# Minibinder mutations against Helcococcus acylphosphatase

The target was acylphosphatase from Helcococcus.

Target sequence: MSFWDLFKNKKAEEIPVFADSPLKAYECIFEGRVQGVGFRYTVFDYANKLNLQGWVKNLDNGNVEAVIQGPDEKVDHLIKMMDQYSFAKIEKLNKKEIAINEEFEGFEIR

Starting binder: MSEREFVREVFREIGEELDFDLSEEAIEKLVDIYFAVKEEKNVELLKNKLKERMLAESSGYKGSLEAFLDKMVDLLVEKIKERQ

Predicted complex (target, then binder):
Amino acid sequence: MSFWDLFKNKKAEEIPVFADSPLKAYECIFEGRVQGVGFRYTVFDYANKLNLQGWVKNLDNGNVEAVIQGPDEKVDHLIKMMDQYSFAKIEKLNKKEIAINEEFEGFEIR
Amino acid sequence: MSEREFVREVFREIGEELDFDLSEEAIEKLVDIYFAVKEEKNVELLKNKLKERMLAESSGYKGSLEAFLDKMVDLLVEKIKERQ
Repeated sequence: MSFWDLFKNKKAEEIPVFADSPLKAYECIFEGRVQGVGFRYTVFDYANKLNLQGWVKNLDNGNVEAVIQGPDEKVDHLIKMMDQYSFAKIEKLNKKEIAINEEFEGFEIR
Repeated sequence: MSEREFVREVFREIGEELDFDLSEEAIEKLVDIYFAVKEEKNVELLKNKLKERMLAESSGYKGSLEAFLDKMVDLLVEKIKERQ
């Protein structure tokens, strides 16, 4: 059983019902204490629970880069949850809208 | 490899899987916690004892820490059982 299968077997947390909102894609650069504190894993976990697409990776300069695609309100919710994630400290977020990538099928850690 | 060294490697694997850098000092504390309770035969009680002791060592940040520790404890029990 892979680590990811353990999440499929846990009781799901209640996810708020989101109104329909437009599909958007964003490149996000997170600066701060964001590497080595479970940040990428937690983004991945929340993205899967929200059915968002894209990926997250560590940058050599200590920042975290993510591409997050899905309903705009769900993307905003993910970012709010990451701002509340207590092991990390987001000191700066650069969020830039980018083109939809129709080839995304899920969310991955890179 | 000794049992203690094996359990150290399990915690290193868990840290990598959860994207969490565990210092060698943190790993030694986690290993000590495992050995303090490892003879518990009831799996759910074992998980609860592990989590309780890990929370006692961590102080602060209880909400996010509890979710992280739940995942860590589940993985630890799974990986140890795979070797038995």

All structures and mutation effects were inferred by computational prediction, not measured.

## Round 1: E17→V/E78→L

For the E17→V/E78→L variant, predicted binding stayed about the same. Binder position 17, in helix 1, only grazed target Y41 with either side chain, and position 78, in helix 4, made no lasting contact. The pose shifted and binder K71 gained a salt bridge to target D45, but the starting design remained the baseline.

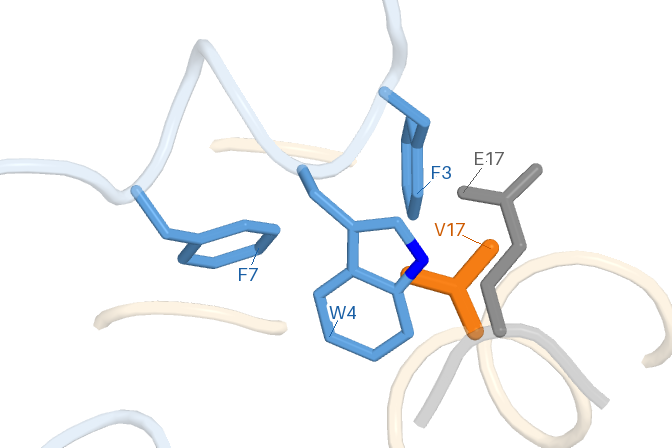
E17→V, with the old side chain gray, the new one orange, and target F3, W4 and F7 blue. These views use one predicted model apiece and draw its polar contacts as dashes; a bond that most other predictions lack is treated as absent in the text.

## Round 2: L18→M/Y61→F

The L18→M/Y61→F variant's predicted affinity stayed level with the baseline, which was retained. Methionine, similar in size to leucine, preserved helix 1's packing against target Y41. Binder loop residue Y61 had rested on target S86, whereas F61 only brushed target F87. In the shifted pose, binder S64 lost its contacts with target Y85 and the S86 backbone.

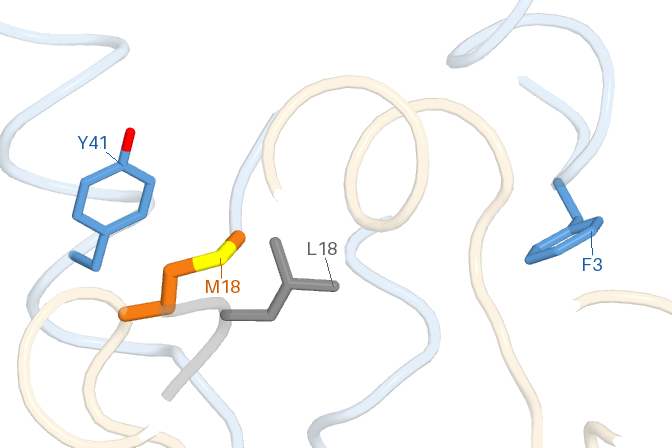
L18→M with target F3 and Y41.

## Round 3: L18→N/K71→W

With L18→N/K71→W, the complex was predicted to be less stable, and the pair was dropped. Binder L18 had packed against target Y41, and K71, in helix 4, against target F7 and Y41. The variant could not be placed reliably. A small polar amide may have suited this aromatic surface poorly, or tryptophan may have crowded it.

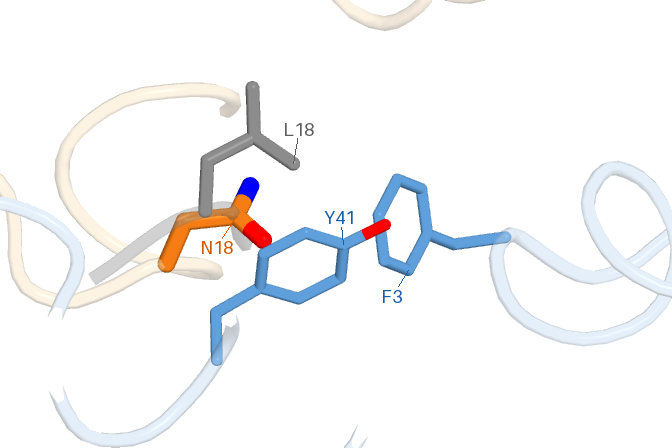
L18→N laid onto the baseline pose, with target F3 and Y41.

## Round 4: F6→M/S58→V/S64→N

The F6→M/S58→V/S64→N form was predicted to outperform the baseline, and replaced it. In binder helix 3, V58 laid a nonpolar side chain against target F87, where serine had made no steady contact. Loop residue 64 traded packing on target Y85 and F87, and hydrogen bonds to target S86, for a backbone hydrogen bond with target Q84. Binder position 6 stayed off the interface.

The pose moved, costing binder D19 its bond to the target F39 backbone. Covering F87 plausibly helped, but no mutation was tested alone.

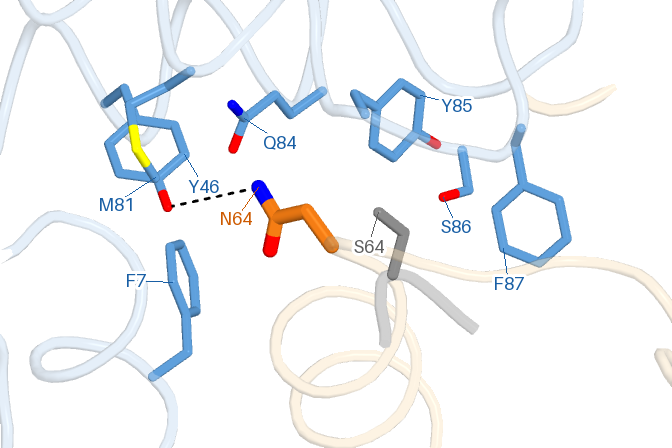
S64→N with target Q84, Y85, S86 and F87.

## Round 5: L18→W/F20→W

The predicted binding verdict on L18→W/F20→W was far worse, and neither was kept. Binder L18 had lain against target Y41, and loop residue F20 against target V37 and F87. No dependable pose emerged. Two tryptophans were perhaps too bulky for this stretch of the interface.

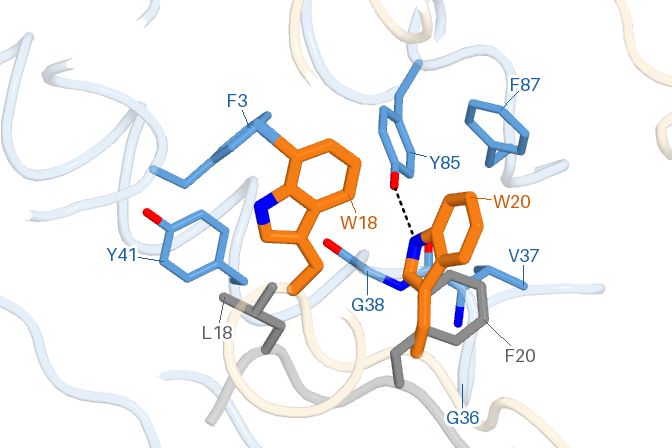
L18→W/F20→W with target V37, Y41 and F87.

## Round 6: E17→Q/L65→Q

Once E17→Q/L65→Q was in the sequence, computed affinity was essentially unchanged, so the baseline stood. Binder loop residue L65 had packed against target S86 and F87. Glutamine kept the F87 contact and hydrogen-bonded to S86, which may have offset its greater polarity. Binder Q17 still only skimmed target Y41, while binder F68 gained packing on target G38 and Y41.

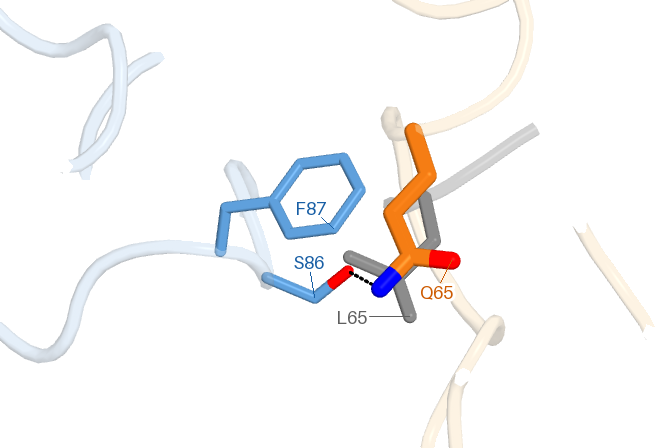
L65→Q with target S86 and F87.

## Round 7: D21→K/V58→S/N64→S

For the D21→K/V58→S/N64→S variant, predicted binding deteriorated, and the set was discarded. Binder loop residues D21 and N64 had made backbone hydrogen bonds to target G36 and Q84, respectively, while V58 covered target F87. The new pose was uncertain. Undoing two round 4 mutations may explain the loss, though the charge reversal at 21 could also have contributed.

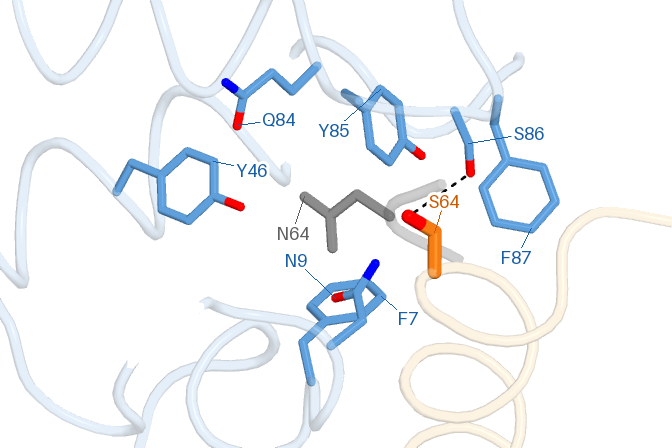
N64→S with target Q84, Y85, S86 and F87.

## Round 8: F20→Y/V58→T/N64→R

The F20→Y/V58→T/N64→R variant's predicted affinity sank below the baseline, and it was set aside. Binder positions 20 and 58, both previously against target F87, each acquired a hydroxyl, which is costly to bury without a partner. Arginine added bulk and charge where the loop had met target Q84. Without a trustworthy pose, these explanations remained tentative.

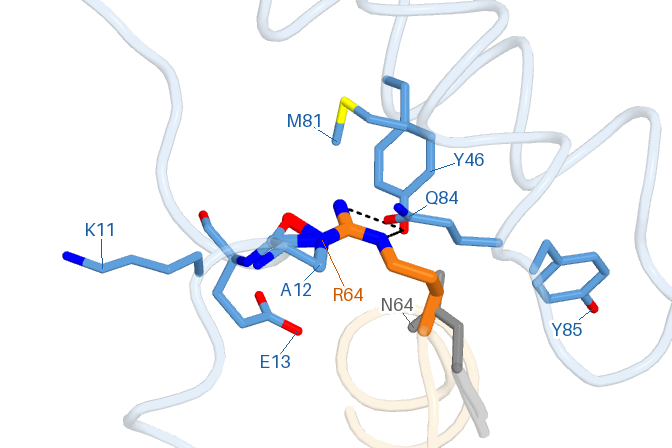
N64→R with target Y46, M81, Q84 and Y85.

## Round 9: D19→P/K71→R

With D19→P/K71→R, the modelled complex was far less stable, and the baseline was kept. Binder loop residue D19 had hydrogen-bonded to the backbone of target V37, G38 and R40 and formed a salt bridge with R40. Proline lacks both the backbone NH and the carboxylate, so it probably disrupted this network. The variant had no reliable pose, and any effect of replacing binder K71, which had lain on target Y41, could not be separated.

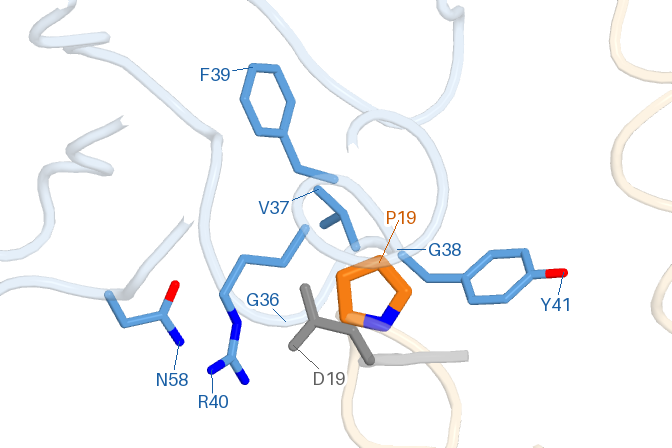
D19→P laid onto the baseline pose, with target V37, G38, F39 and R40.

## Round 10: D19→G

The D19→G form performed far worse than the baseline in the prediction and was rejected. No convincing pose was found, and this time position 19 alone was responsible. Glycine can still make backbone hydrogen bonds, which suggested that the aspartate side chain and its pairing with target R40 mattered. Added loop flexibility may also have hurt.

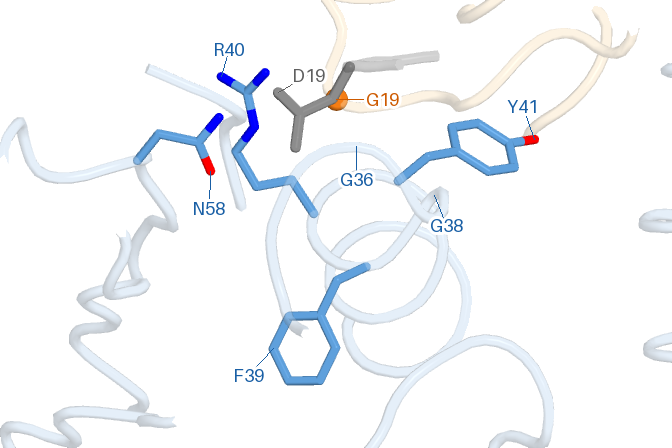
D19→G with target G38, F39 and R40.

## Round 11: L18→M/F20→L/L65→I

The verdict on L18→M/F20→L/L65→I was steady predicted binding, leaving the baseline in place. Binder M18 still met target Y41, L20 kept target V37 but lost F87, and I65 kept target F87 but lost S86. Binder D19 regained its bond to the target F39 backbone, and F68 added packing on target G38 and Y41. These gains may have balanced the losses.

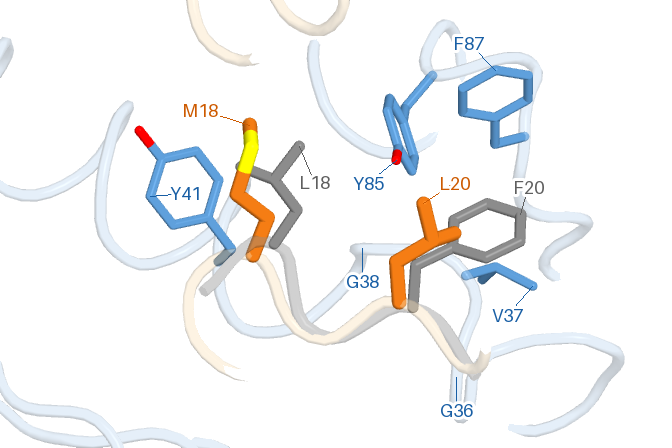
L18→M/F20→L with target V37, G38, Y41 and F87.

## Round 12: L18→F/K51→E/N64→T

Once L18→F/K51→E/N64→T was introduced, expected affinity was lower, and the set was dropped. The binder could not be positioned with confidence. Phenylalanine may have fitted against target Y41 less well than leucine, or branched threonine may have altered the loop that bonded to target Q84. Binder K51, in helix 3, had no persistent contact to lose.

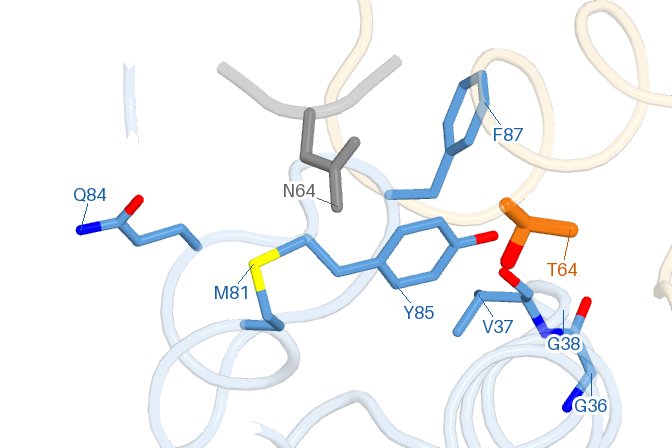
N64→T laid onto the baseline pose, with target Q84, Y85 and F87.

## Round 13: D19→N/L65→M

For the D19→N/L65→M variant, predicted binding deteriorated sharply, and neither mutation was retained. No pose was well defined. Asparagine resembles aspartate in shape but cannot form the salt bridge to target R40. Binder position 65, beside target S86 and F87, had tolerated glutamine and isoleucine, so the lost charge at 19 was the likelier cause.

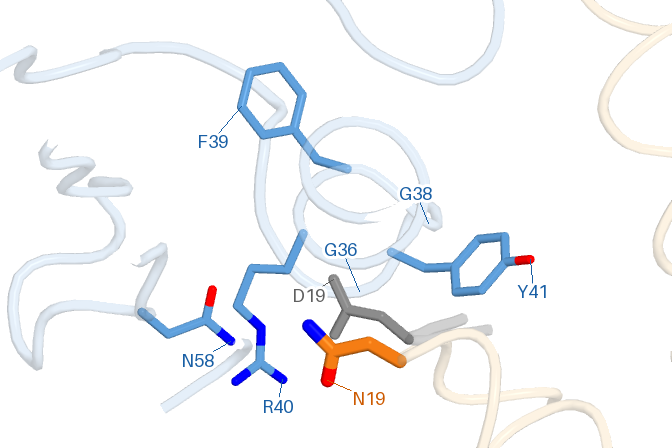
D19→N laid onto the baseline pose, with target G38, F39 and R40.

## Round 14: L65→V/D74→E

The L65→V/D74→E variant's predicted affinity rose far above the baseline, and both mutations were carried forward. Binder V65 packed against target S86 and F87 as leucine had, and position 74, in helix 4, made no steady contact before or after. The smaller valine may have seated the loop better, but the contacts explained neither the gain nor which mutation supplied it.

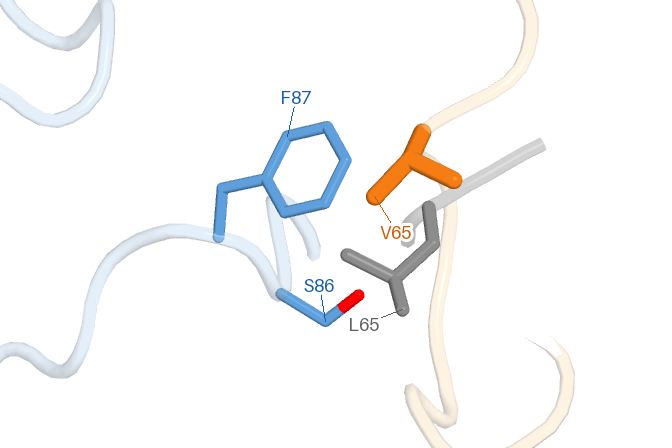
L65→V with target S86 and F87.

## Round 15: L18→T/K62→H

With L18→T/K62→H, the complex was expected to be less stable, and the pair was not adopted. Binder T18 still rested on target Y41, and loop position 62 only grazed target S86 either way. Binder F68 also gained contact with Y41. The contacts showed no clear loss, although threonine's smaller nonpolar surface may have covered the ring less well.

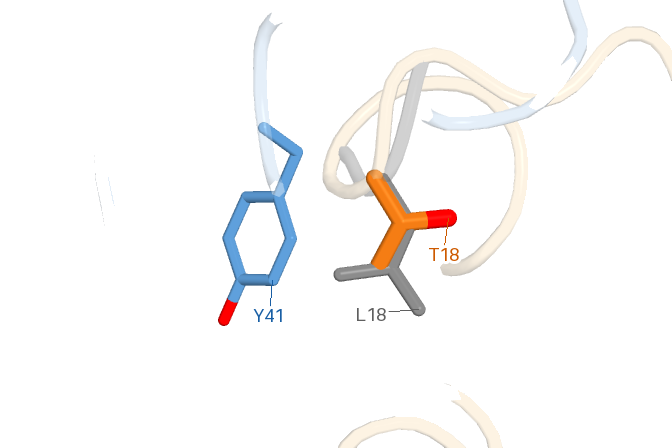
L18→T with target Y41.

## Round 16: K41→G

The K41→G form was predicted to perform better than the baseline and took its place. Binder loop residue K41 had made no lasting contact, and glycine only brushed target F3. The pose shifted, however: in binder helix 3, V43 gained packing on target F7, and M54 and L55 on target F87, which binder Y61 left. Glycine's backbone freedom probably acted indirectly, letting the helix settle against these aromatic rings.

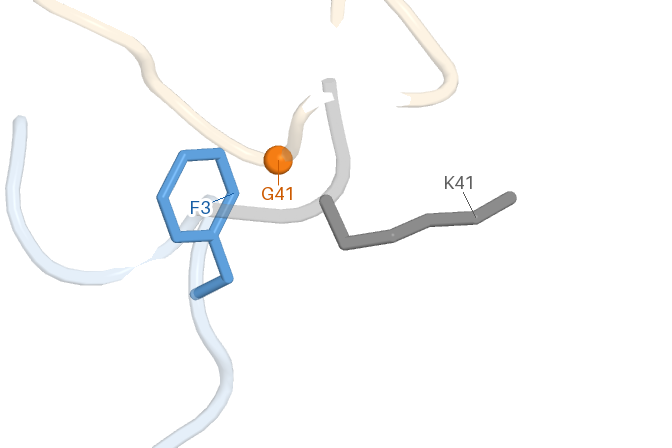
K41→G with target F3, the old binder laid onto the new pose.

## Round 17: N42→D/K47→L

The predicted binding verdict on N42→D/K47→L was much worse, and both were discarded. Binder loop position 42 lost a glancing contact with target F3, while position 47, in helix 3, stayed off the interface. A backbone hydrogen bond to target S86 passed from binder Y61 to K62. Both mutations made the binder more negative, but the small contact changes did not explain so large a drop.

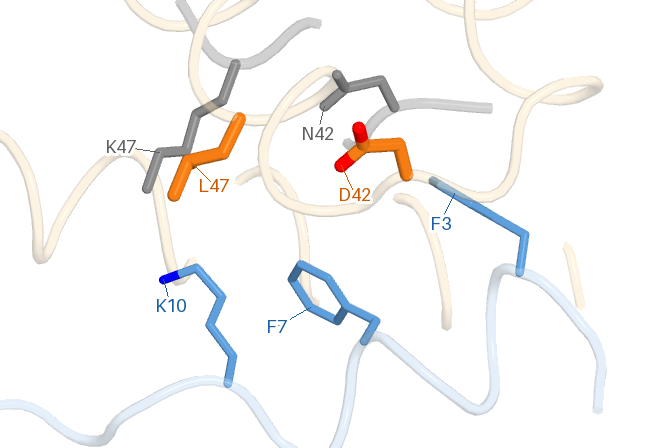
N42→D/K47→L with target F3, F7 and K10.

## Round 18: M54→Q/K71→Q

Once M54→Q/K71→Q was in place, computed affinity was far lower, and the baseline stood. Binder M54 had packed against target F87, and K71 against target Y41. The variant gave no credible pose. A polar amide may have been a poor substitute for methionine or for lysine's long hydrocarbon stem against these rings.

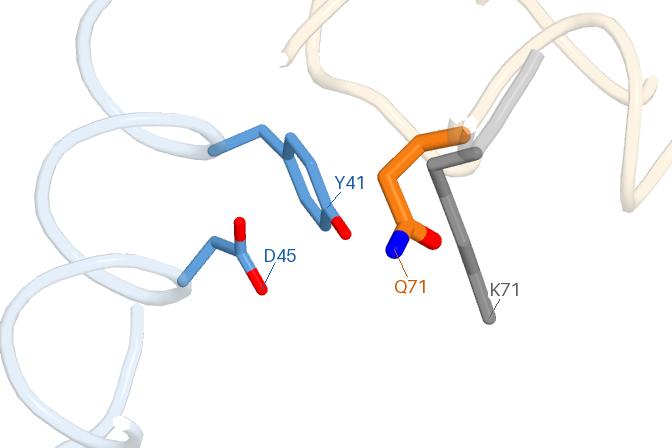
K71→Q laid onto the baseline pose, with target Y41 and D45.

## Round 19: L55→E/V58→T/V77→N

For the L55→E/V58→T/V77→N variant, predicted binding fell steeply, and the set was rejected. Binder E55 scarcely reached target F87, where leucine had packed. T58 kept that ring contact and added a backbone hydrogen bond to target R33. In helix 4, N77 stayed against target W4 and hydrogen-bonded to its backbone and to target S2 and D5. Binder F68 lost target G38. The new bonds apparently did not repay the loss of nonpolar surface.

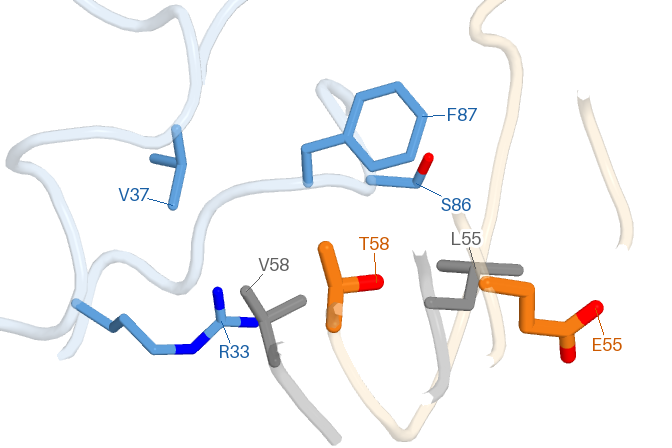
L55→E/V58→T with target R33, V37, S86 and F87.

## Final design: F6→M/K41→G/S58→V/S64→N/L65→V/D74→E

The best design combined the mutations of rounds 4, 14 and 16. It had a confidently modelled interface and was predicted to bind far better than the starting binder.

Final sequence: MSEREMVREVFREIGEELDFDLSEEAIEKLVDIYFAVKEEGNVELLKNKLKERMLAEVSGYKGNVEAFLDKMVELLVEKIKERQ

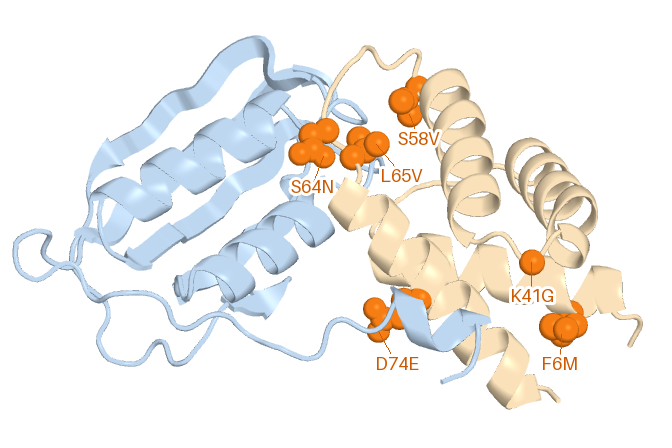
The final complex, with the target pale blue, the binder pale orange and the mutated side chains as orange spheres.

## What the predictions favored

The predictions favored aspartate at binder position 19, paired with target R40, in a loop whose backbone bonded to target G36, V37 and G38. Beside it, a medium-sized nonpolar residue at 18, leucine or methionine, suited target Y41, and phenylalanine or leucine at 20 suited target V37.

They also favored nonpolar cover for the target's aromatic rings. Binder F20, M54, L55, V58, V65 and F68 surrounded target F87, while binder V43, L46, V73 and V77 covered the patch of target F3, W4 and F7. Binder K71 lay on target Y41, N64 bonded through its backbone to target Q84, and K81 paired with target D5. Glycine at binder position 41 was the only mutation to help when tested alone.

The clearest thing to avoid was replacing binder D19. On the less certain evidence of combined mutations, the predictions also disfavored aromatic or small polar residues at 18, tyrosine or tryptophan at 20, N42→D/K47→L, replacement of K71, and polar residues at 54, 55, 58 or 77, even when they added hydrogen bonds.